Tuning an antibody Fv against a plasmid stabilization protein

How can antibody loops grip a surface where oily side chains lie among acidic ones, spread over helices and a strand? Covering the oily groups is favorable, but burying a charge without a partner is costly. That is the problem posed by this plasmid stabilization protein from an FCB group bacterium. All structures and binding effects here are computed by prediction, not measured in a laboratory.

Target sequence: MAKQEKTAYEVKLTANALQNIDEITGYIAFVNHQFLNAAKVGDAIFAAIERIGNTPFAYKECPEMPTKSKMYRQAVCSSWLIIYKISGMKIIVLGIIHKSRKPSKIRSLKKQDK

Starting Fv: VH: QVQLQESGPGLVKPSETLSLTCTVSGGSVSSSDYSWGWIRQPPGKGLEWIGSIYLGGVTAYNPSLKSRVTISVDTSKNQFSLKMNSMTAADTAVYYCARGELSLKGRPPGSWSGPFDYWGQGTLVTVSS VL: QSALTQPPSVSGAPGQRVAISCTGSSAKTEKLRGVHWYQQLPRTAPKLLIYGNNQRPSGVPDRFSGSQSGTSASLVITGLQPEDEADYFCQSGQGDWRDVVFGTGTKVTVL

This is the structural model for those sequences.
Amino acid sequence: MAKQEKTAYEVKLTANALQNIDEITGYIAFVNHQFLNAAKVGDAIFAAIERIGNTPFAYKECPEMPTKSKMYRQAVCSSWLIIYKISGMKIIVLGIIHKSRKPSKIRSLKKQDK
Amino acid sequence: QVQLQESGPGLVKPSETLSLTCTVSGGSVSSSDYSWGWIRQPPGKGLEWIGSIYLGGVTAYNPSLKSRVTISVDTSKNQFSLKMNSMTAADTAVYYCARGELSLKGRPPGSWSGPFDYWGQGTLVTVSS
Amino acid sequence: QSALTQPPSVSGAPGQRVAISCTGSSAKTEKLRGVHWYQQLPRTAPKLLIYGNNQRPSGVPDRFSGSQSGTSASLVITGLQPEDEADYFCQSGQGDWRDVVFGTGTKVTVL
């Protein structure tokens, strides 16, 4: 059988993921005074989330949260990682976190899996 | 005392373009503390956000209206404006301009999306066939 | 962009408590982002009543309170007074990180 080229996944963002987007864009806009860049970054993060929903298995396993099924994944978006879980036909975005964060901060996103 | 006042035509023909202007007094459209929004309300119905503009010309629009809406700022006149193409009878509504407060202490959730703390009185725009 | 769902009307006698729900329907999130509430008296512009789920602007009486849990938010009016008869709208974001979505509106009637 040919590979499935498109699967309909339901993408959900956690409250933490939404807050991360607000914090990232707010810092760029109001601390760095770069309103256009904040808009570009916010749009890029949402575009990356849409791509994850289209091809969730195309991104590598999150090395901080190994599982047999490789259900916890990460996607790079500029300076940030989008950390998500694949659960059947659902994609749960757990958080958006800077690439330089300690592994323990990345692992703590597992608590957002509810 | 910030005050906002809508101005523009009350009657628009189908397929034509609506142009409205909001004049801001007692404050500046160029402040980084605020966004500037357009919201409409069909008679007897609810509120619908059209779009907002931020410092530097950054805009956000209602996705269902985005293809025909433009919001802009004229800093020399302390005004912001709405242009909406291809008007139909369904666009008949009271049009409000409003100020969005971005600099709330503690930055509560949803701060990019308002709240809208000052509103104009509204202007009825009728699209007649 | 679907409107947030509110009951069309609620009513109460003076001094009673009424509550107005506001429920999201976005497929992208199970939770509302920051909920604001507006009061609209007849033939007037909306007035900000509650922001950031539960914050009251200066001049808004403490008988108005707000809360949010998951995909639902609530505005509560205690000690209902005749001047509270108005339309009430919630506002939140549901999809895009800058979107603005209003509720369907609730008419409060004071008996």

H: and L: mark the binder's heavy and light chains, each numbered sequentially, and unprefixed residues are the target's. Each trial is compared with the parent sequence, the best design so far. The starting Fv has no reliably predicted placement on the target.

Q: Would you expect L:Gln55 to Lys to help this binder engage the target?

A: No, predicted engagement seems unaffected. With either residue in CDR-L2 the Fv finds no dependable placement, so there are no contacts to interpret. The parent sequence stays.

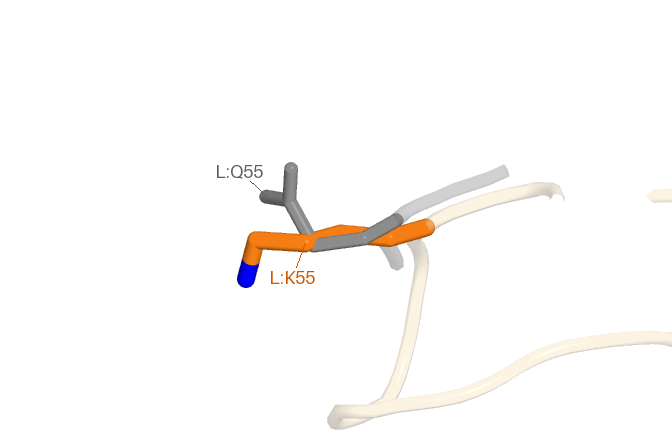
L:Gln55 to Lys, with no target residue near enough to draw; close-ups show old side chains in gray, new ones in orange and target residues in blue. Here and below, any dashes link polar atoms that lie close in one sampled model; the text goes by what most predictions agree on, which may be fewer bonds.

Q: Does L:Lys31 to Tyr improve predicted binding, or is it a liability?

A: It improves predicted binding greatly. The Fv now has a defined placement, with this CDR-L1 tyrosine against Thr14 and Ala15. A flat ring probably covers these small, uncharged residues better than a flexible, charged lysine. The swap is kept.

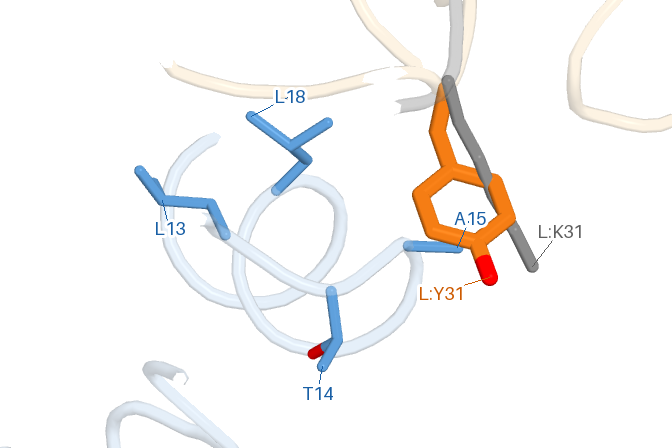
L:Lys31 to Tyr beside Leu13, Thr14, Ala15 and Leu18.

Q: Do L:Lys28 to Trp and L:Thr29 to Val together bring about stronger binding?

A: No, modelled binding about matches the parent sequence. The tryptophan keeps the backbone hydrogen bond to Leu13 and reaches Val11, Ile49 and Glu50. Valine lacks threonine's hydroxyl, loses its hydrogen bond to the Leu13 backbone and only grazes Val11, Leu13 and Leu18. Gain and loss may cancel, and neither swap is kept.

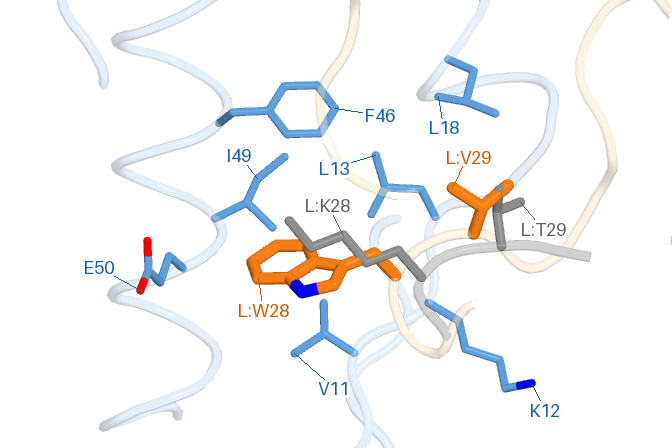
L:Lys28 to Trp and L:Thr29 to Val near Val11, Leu13, Leu18, Ile49 and Glu50.

Q: After H:Leu102 to Ile, does the binder attach better than before?

A: No, it is predicted to attach less well. Both isomers rest against Phe30 from CDR-H3, but elsewhere L:Trp97 loses a hydrogen bond to the Gly42 backbone. Branching nearer the backbone may nudge the loops, though the local contact explains little. Leucine stays.

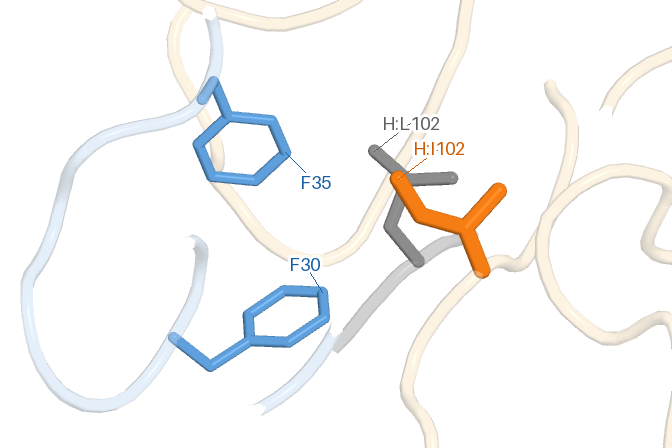
H:Leu102 to Ile beside Phe30 and Phe35.

Q: Would you expect H:Val58 to Lys to help engagement?

A: No, it should hinder engagement severely. This CDR-H2 valine sits against Phe35 and Leu36, and with lysine the Fv no longer docks convincingly. A long, charged side chain probably fits this oily patch poorly. Valine stays.

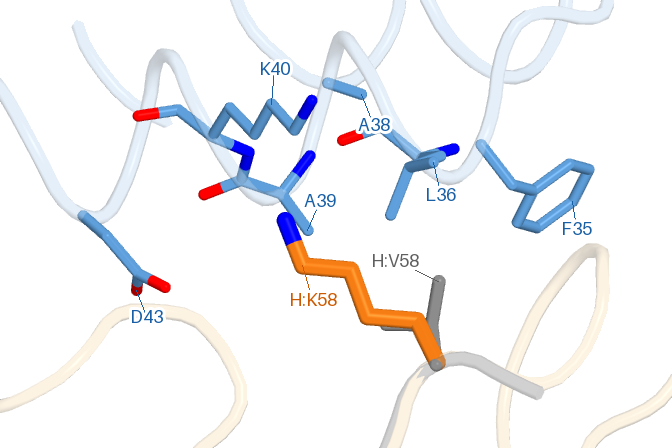
H:Val58 to Lys, laid onto the earlier pose, near Phe35, Leu36 and Ala39.

Q: Is L:Tyr31 to Leu with L:Gly95 to Met an improvement or a liability?

A: The pair is a predicted liability. Leucine trades Thr14 for Leu18 while keeping Ala15. In CDR-L3, where glycine only brushed Phe46, methionine contacts Val11, Leu13 and Phe46, but L:Trp97 loses Ile21. Added oily contact does not guarantee a better fit, and neither swap can be blamed alone. Both are dropped.

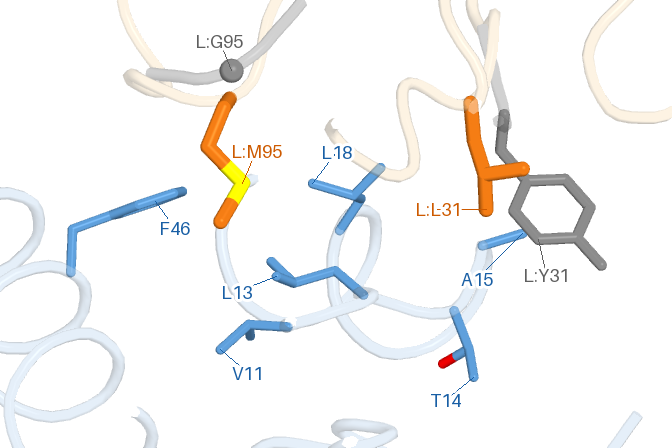
L:Tyr31 to Leu and L:Gly95 to Met near Val11, Leu13, Thr14, Ala15, Leu18 and Phe46.

Q: Does H:Trp112 to Ser bring about stronger binding?

A: No, computed binding is about level. This CDR-H3 tryptophan hydrogen-bonds to Thr25 and lies against Thr25, Ala29, Phe35 and Ala38, whereas serine merely skims Asp22. The Fv shifts, losing some L:Trp97 contacts but gaining others at His33, Leu13 and Phe46, and L:Asp96 escapes the like charge of Asp43. That rearrangement may offset the missing ring. Tryptophan stays.

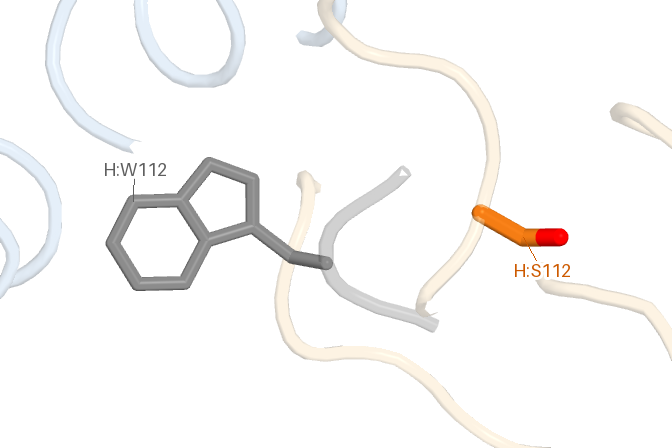
H:Trp112 to Ser, with the old binder laid onto the new pose and no target residue near enough to draw.

Q: After L:Arg98 to Lys, does the binder attach better?

A: No, predicted attachment is about as before. Either CDR-L3 residue forms a salt bridge with Asp43, so both kinds of positive group appear to serve. Arginine stays.

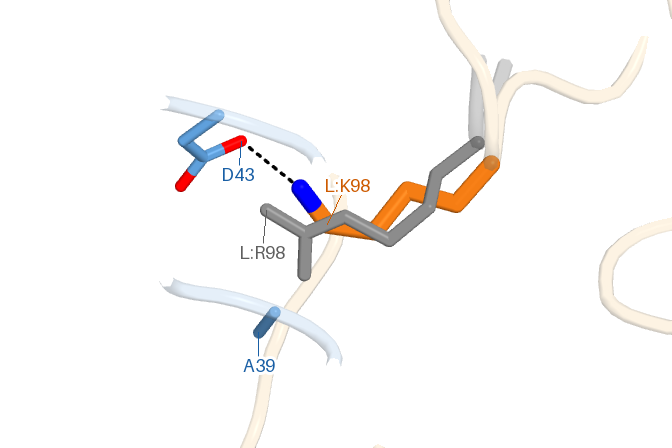
L:Arg98 to Lys beside Ala39 and Asp43.

Q: Would you expect H:Leu55 to His with L:Gly34 to Glu to help engagement?

A: Yes, the pair should help. Histidine in CDR-H2 meets Phe35, as leucine did, and neither residue at L:34 steadily touches the target. Elsewhere L:Arg33 settles against Asp22, while H:Gly110 loses its backbone hydrogen bond to that residue. The benefit may be indirect and cannot be assigned to one swap. Both are kept.

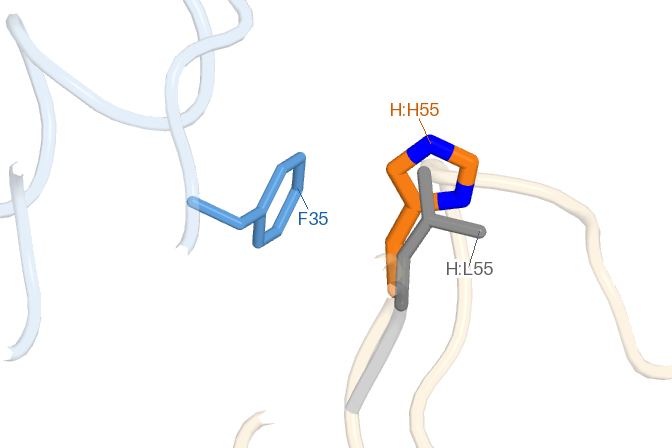
H:Leu55 to His beside Phe35.

Q: Does L:Tyr31 to Lys improve this parent sequence, or is it a liability?

A: It is a liability for modelled binding. Lysine contacts Leu18 instead of Thr14 and Ala15. The hydrogen bonds from L:Lys28 and L:Thr29 to the Leu13 backbone vanish, as does the contact of H:Trp112 with Phe30. The ring may therefore help hold CDR-L1 along the target's strand. Tyrosine stays.

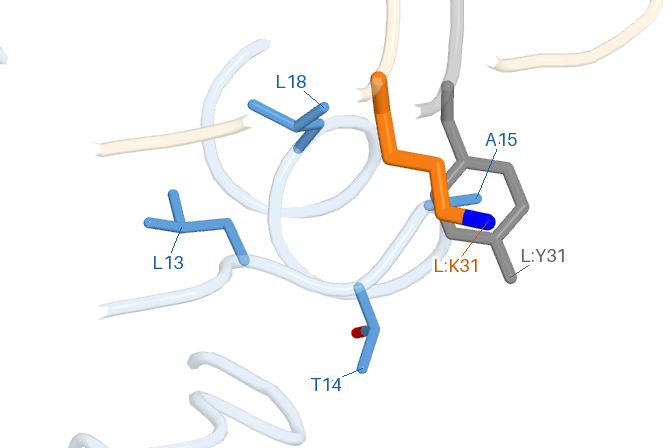
L:Tyr31 to Lys beside Leu13, Thr14, Ala15 and Leu18.

Q: Does H:Ser113 to Phe bring about stronger binding?

A: Yes, stronger binding is predicted. Serine makes no lasting target contact, and phenylalanine only brushes Asp22. L:Lys28 gains contact with Leu13, while H:Val58 loses Ala39. These changes hardly explain the gain, though the ring might steady CDR-H3. The swap is kept.

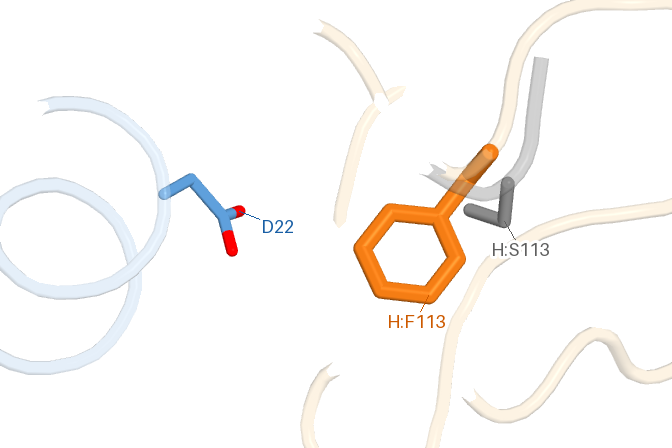
H:Ser113 to Phe beside Asp22.

Q: After L:Lys28 to Tyr, does the binder attach better?

A: No, modelled attachment is about as before. Tyrosine keeps the contact and backbone hydrogen bond with Leu13 and adds Phe46. As with tryptophan here, a ring extends the reach without evident benefit, perhaps because the backbone does the main work. Lysine stays.

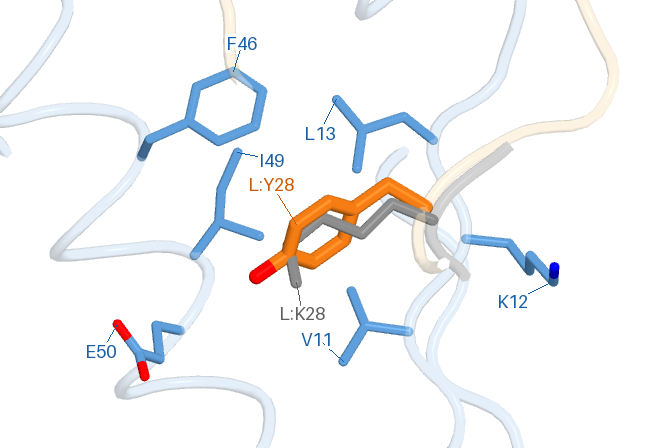
L:Lys28 to Tyr near Val11, Leu13, Phe46 and Ile49.

Q: Would you expect L:Thr29 to Ile with L:Gln55 to Lys to help engagement?

A: Yes, they should help. Threonine touched Leu18 and hydrogen-bonded to the Leu13 backbone, whereas isoleucine nestles among Val11, Leu13, Phe46, Ile49 and Glu50. L:Ala27 and L:Lys28 lose backbone hydrogen bonds, H:Pro109 gains Gly26 and Tyr27, and H:Trp112 now bonds to the backbone of Thr25. Neither residue at L:55 has steady target contact. Filling the largely oily pocket, which the smaller valine only grazed, is a plausible reason, but the swaps are not separated in this parent sequence. Both are kept.

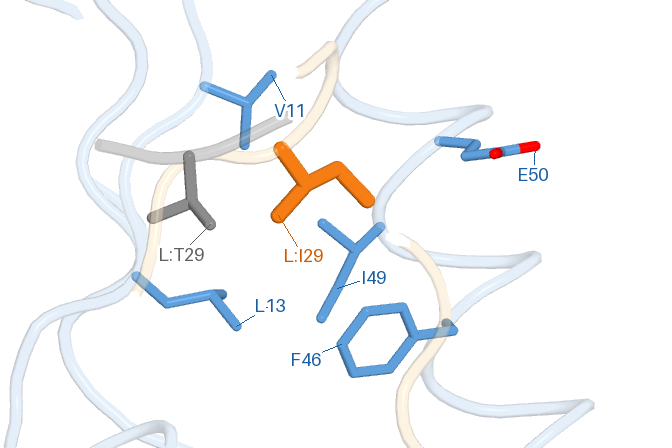
L:Thr29 to Ile, with the old binder laid onto the new pose, among Val11, Leu13, Phe46, Ile49 and Glu50.

Q: Is L:Arg33 to Trp with L:Asp96 to Asn an improvement or a liability?

A: The pair is a large predicted liability. Tryptophan contacts Leu18, Ile21, Asp22 and Phe46 but forfeits arginine's salt bridge to Asp22. Asparagine removes the repulsion with Asp43 and makes no steady contact. L:Ile29 loses Phe46, H:Pro109 loses Tyr27, and H:Trp112 loses its Thr25 hydrogen bond. The missing charge pair and added bulk are likely causes, though unproven. Both swaps are dropped.

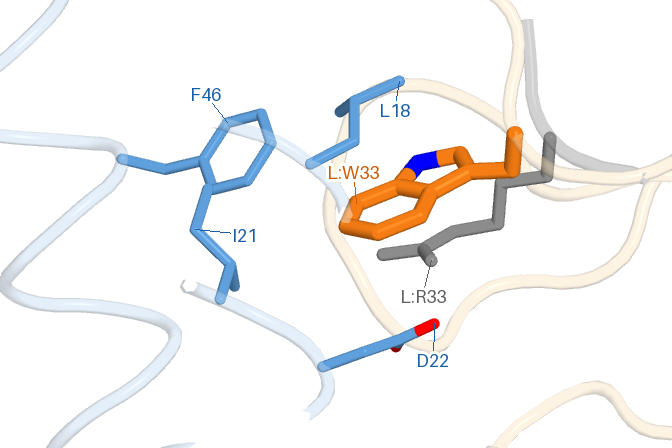
L:Arg33 to Trp near Leu18, Ile21, Asp22 and Phe46.

Q: Do L:Ile29 to Phe and L:Trp97 to Asn bring about stronger binding?

A: No, predicted binding weakens sharply. Phenylalanine keeps Leu13 and Phe46 and gains Leu18, but misses Val11, Ile49 and Glu50. Tryptophan covered Thr25, Ala38, Ala39, Gly42 and Phe46 and hydrogen-bonded to Asp43, which asparagine scarcely reaches. H:Pro109 also leaves Gly26 and Tyr27. Either swap could account for the fall, and neither is kept.

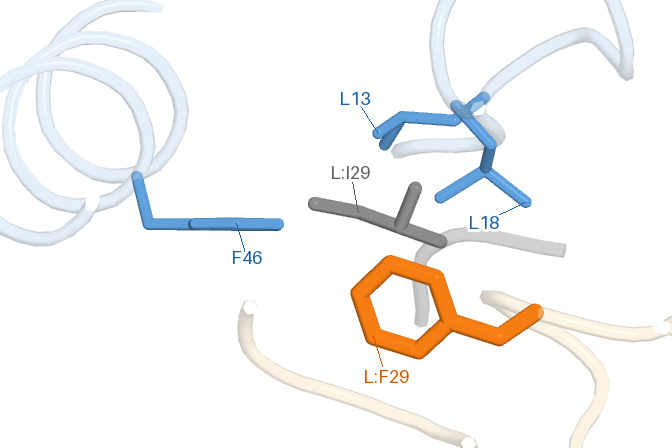
L:Ile29 to Phe, with the old binder laid onto the new pose, near Leu13, Leu18 and Phe46.

Q: After H:Val58 to Met, does the binder attach better?

A: No, it is expected to attach less well. Methionine keeps Phe35 and Leu36 and adds Ala39, but H:Pro109 loses Gly26 and Tyr27, and H:Trp112 loses its bond to the Thr25 backbone. Taken with the lysine result, this suggests that long side chains unsettle the heavy chain here. Valine stays.

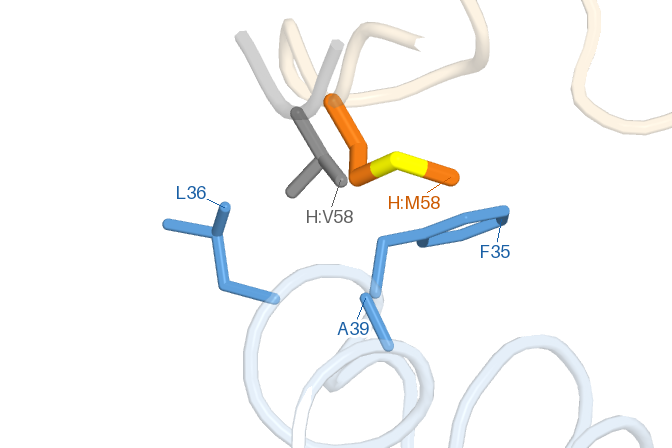
H:Val58 to Met beside Phe35, Leu36 and Ala39.

The best design carries H:His55, H:Phe113, L:Ile29, L:Tyr31, L:Glu34 and L:Lys55. It is predicted to bind far better than the start, with a confidently modelled interface.

Final Fv: VH: QVQLQESGPGLVKPSETLSLTCTVSGGSVSSSDYSWGWIRQPPGKGLEWIGSIYHGGVTAYNPSLKSRVTISVDTSKNQFSLKMNSMTAADTAVYYCARGELSLKGRPPGSWFGPFDYWGQGTLVTVSS VL: QSALTQPPSVSGAPGQRVAISCTGSSAKIEYLREVHWYQQLPRTAPKLLIYGNNKRPSGVPDRFSGSQSGTSASLVITGLQPEDEADYFCQSGQGDWRDVVFGTGTKVTVL

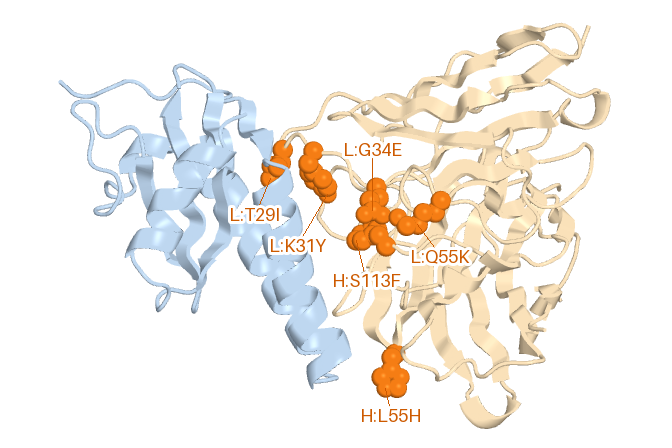
The final complex, with the target pale blue, the binder pale orange and side chains that differ from the start as orange spheres.

The predictions favor close-fitting cover for this target's oily patches. On the light chain, that means a branched aliphatic residue at L:29 between Val11, Leu13, Phe46 and Ile49, while the L:Glu30 backbone hydrogen-bonds along the strand. It also means a ring at L:31, which ends up against Leu13, Leu18 and Phe46. Tryptophan at L:97 over the Ala38 to Phe46 stretch and a positive charge at L:33 facing Asp22 look worth keeping, though each is only changed alongside another swap.

On the heavy chain, the predictions favor compact valine at H:58 against Phe35 and Leu36, leucine at H:102 against Phe30, and phenylalanine at H:113 despite its slight contact. H:Ser32, H:Tyr54 and H:His55 surround Phe35, and H:Trp112 covers much surface yet appears replaceable in the one trial that changes it. The predictions argue against lysine at L:31, long or charged residues at H:58, and bulk that adds local contacts at the expense of those elsewhere.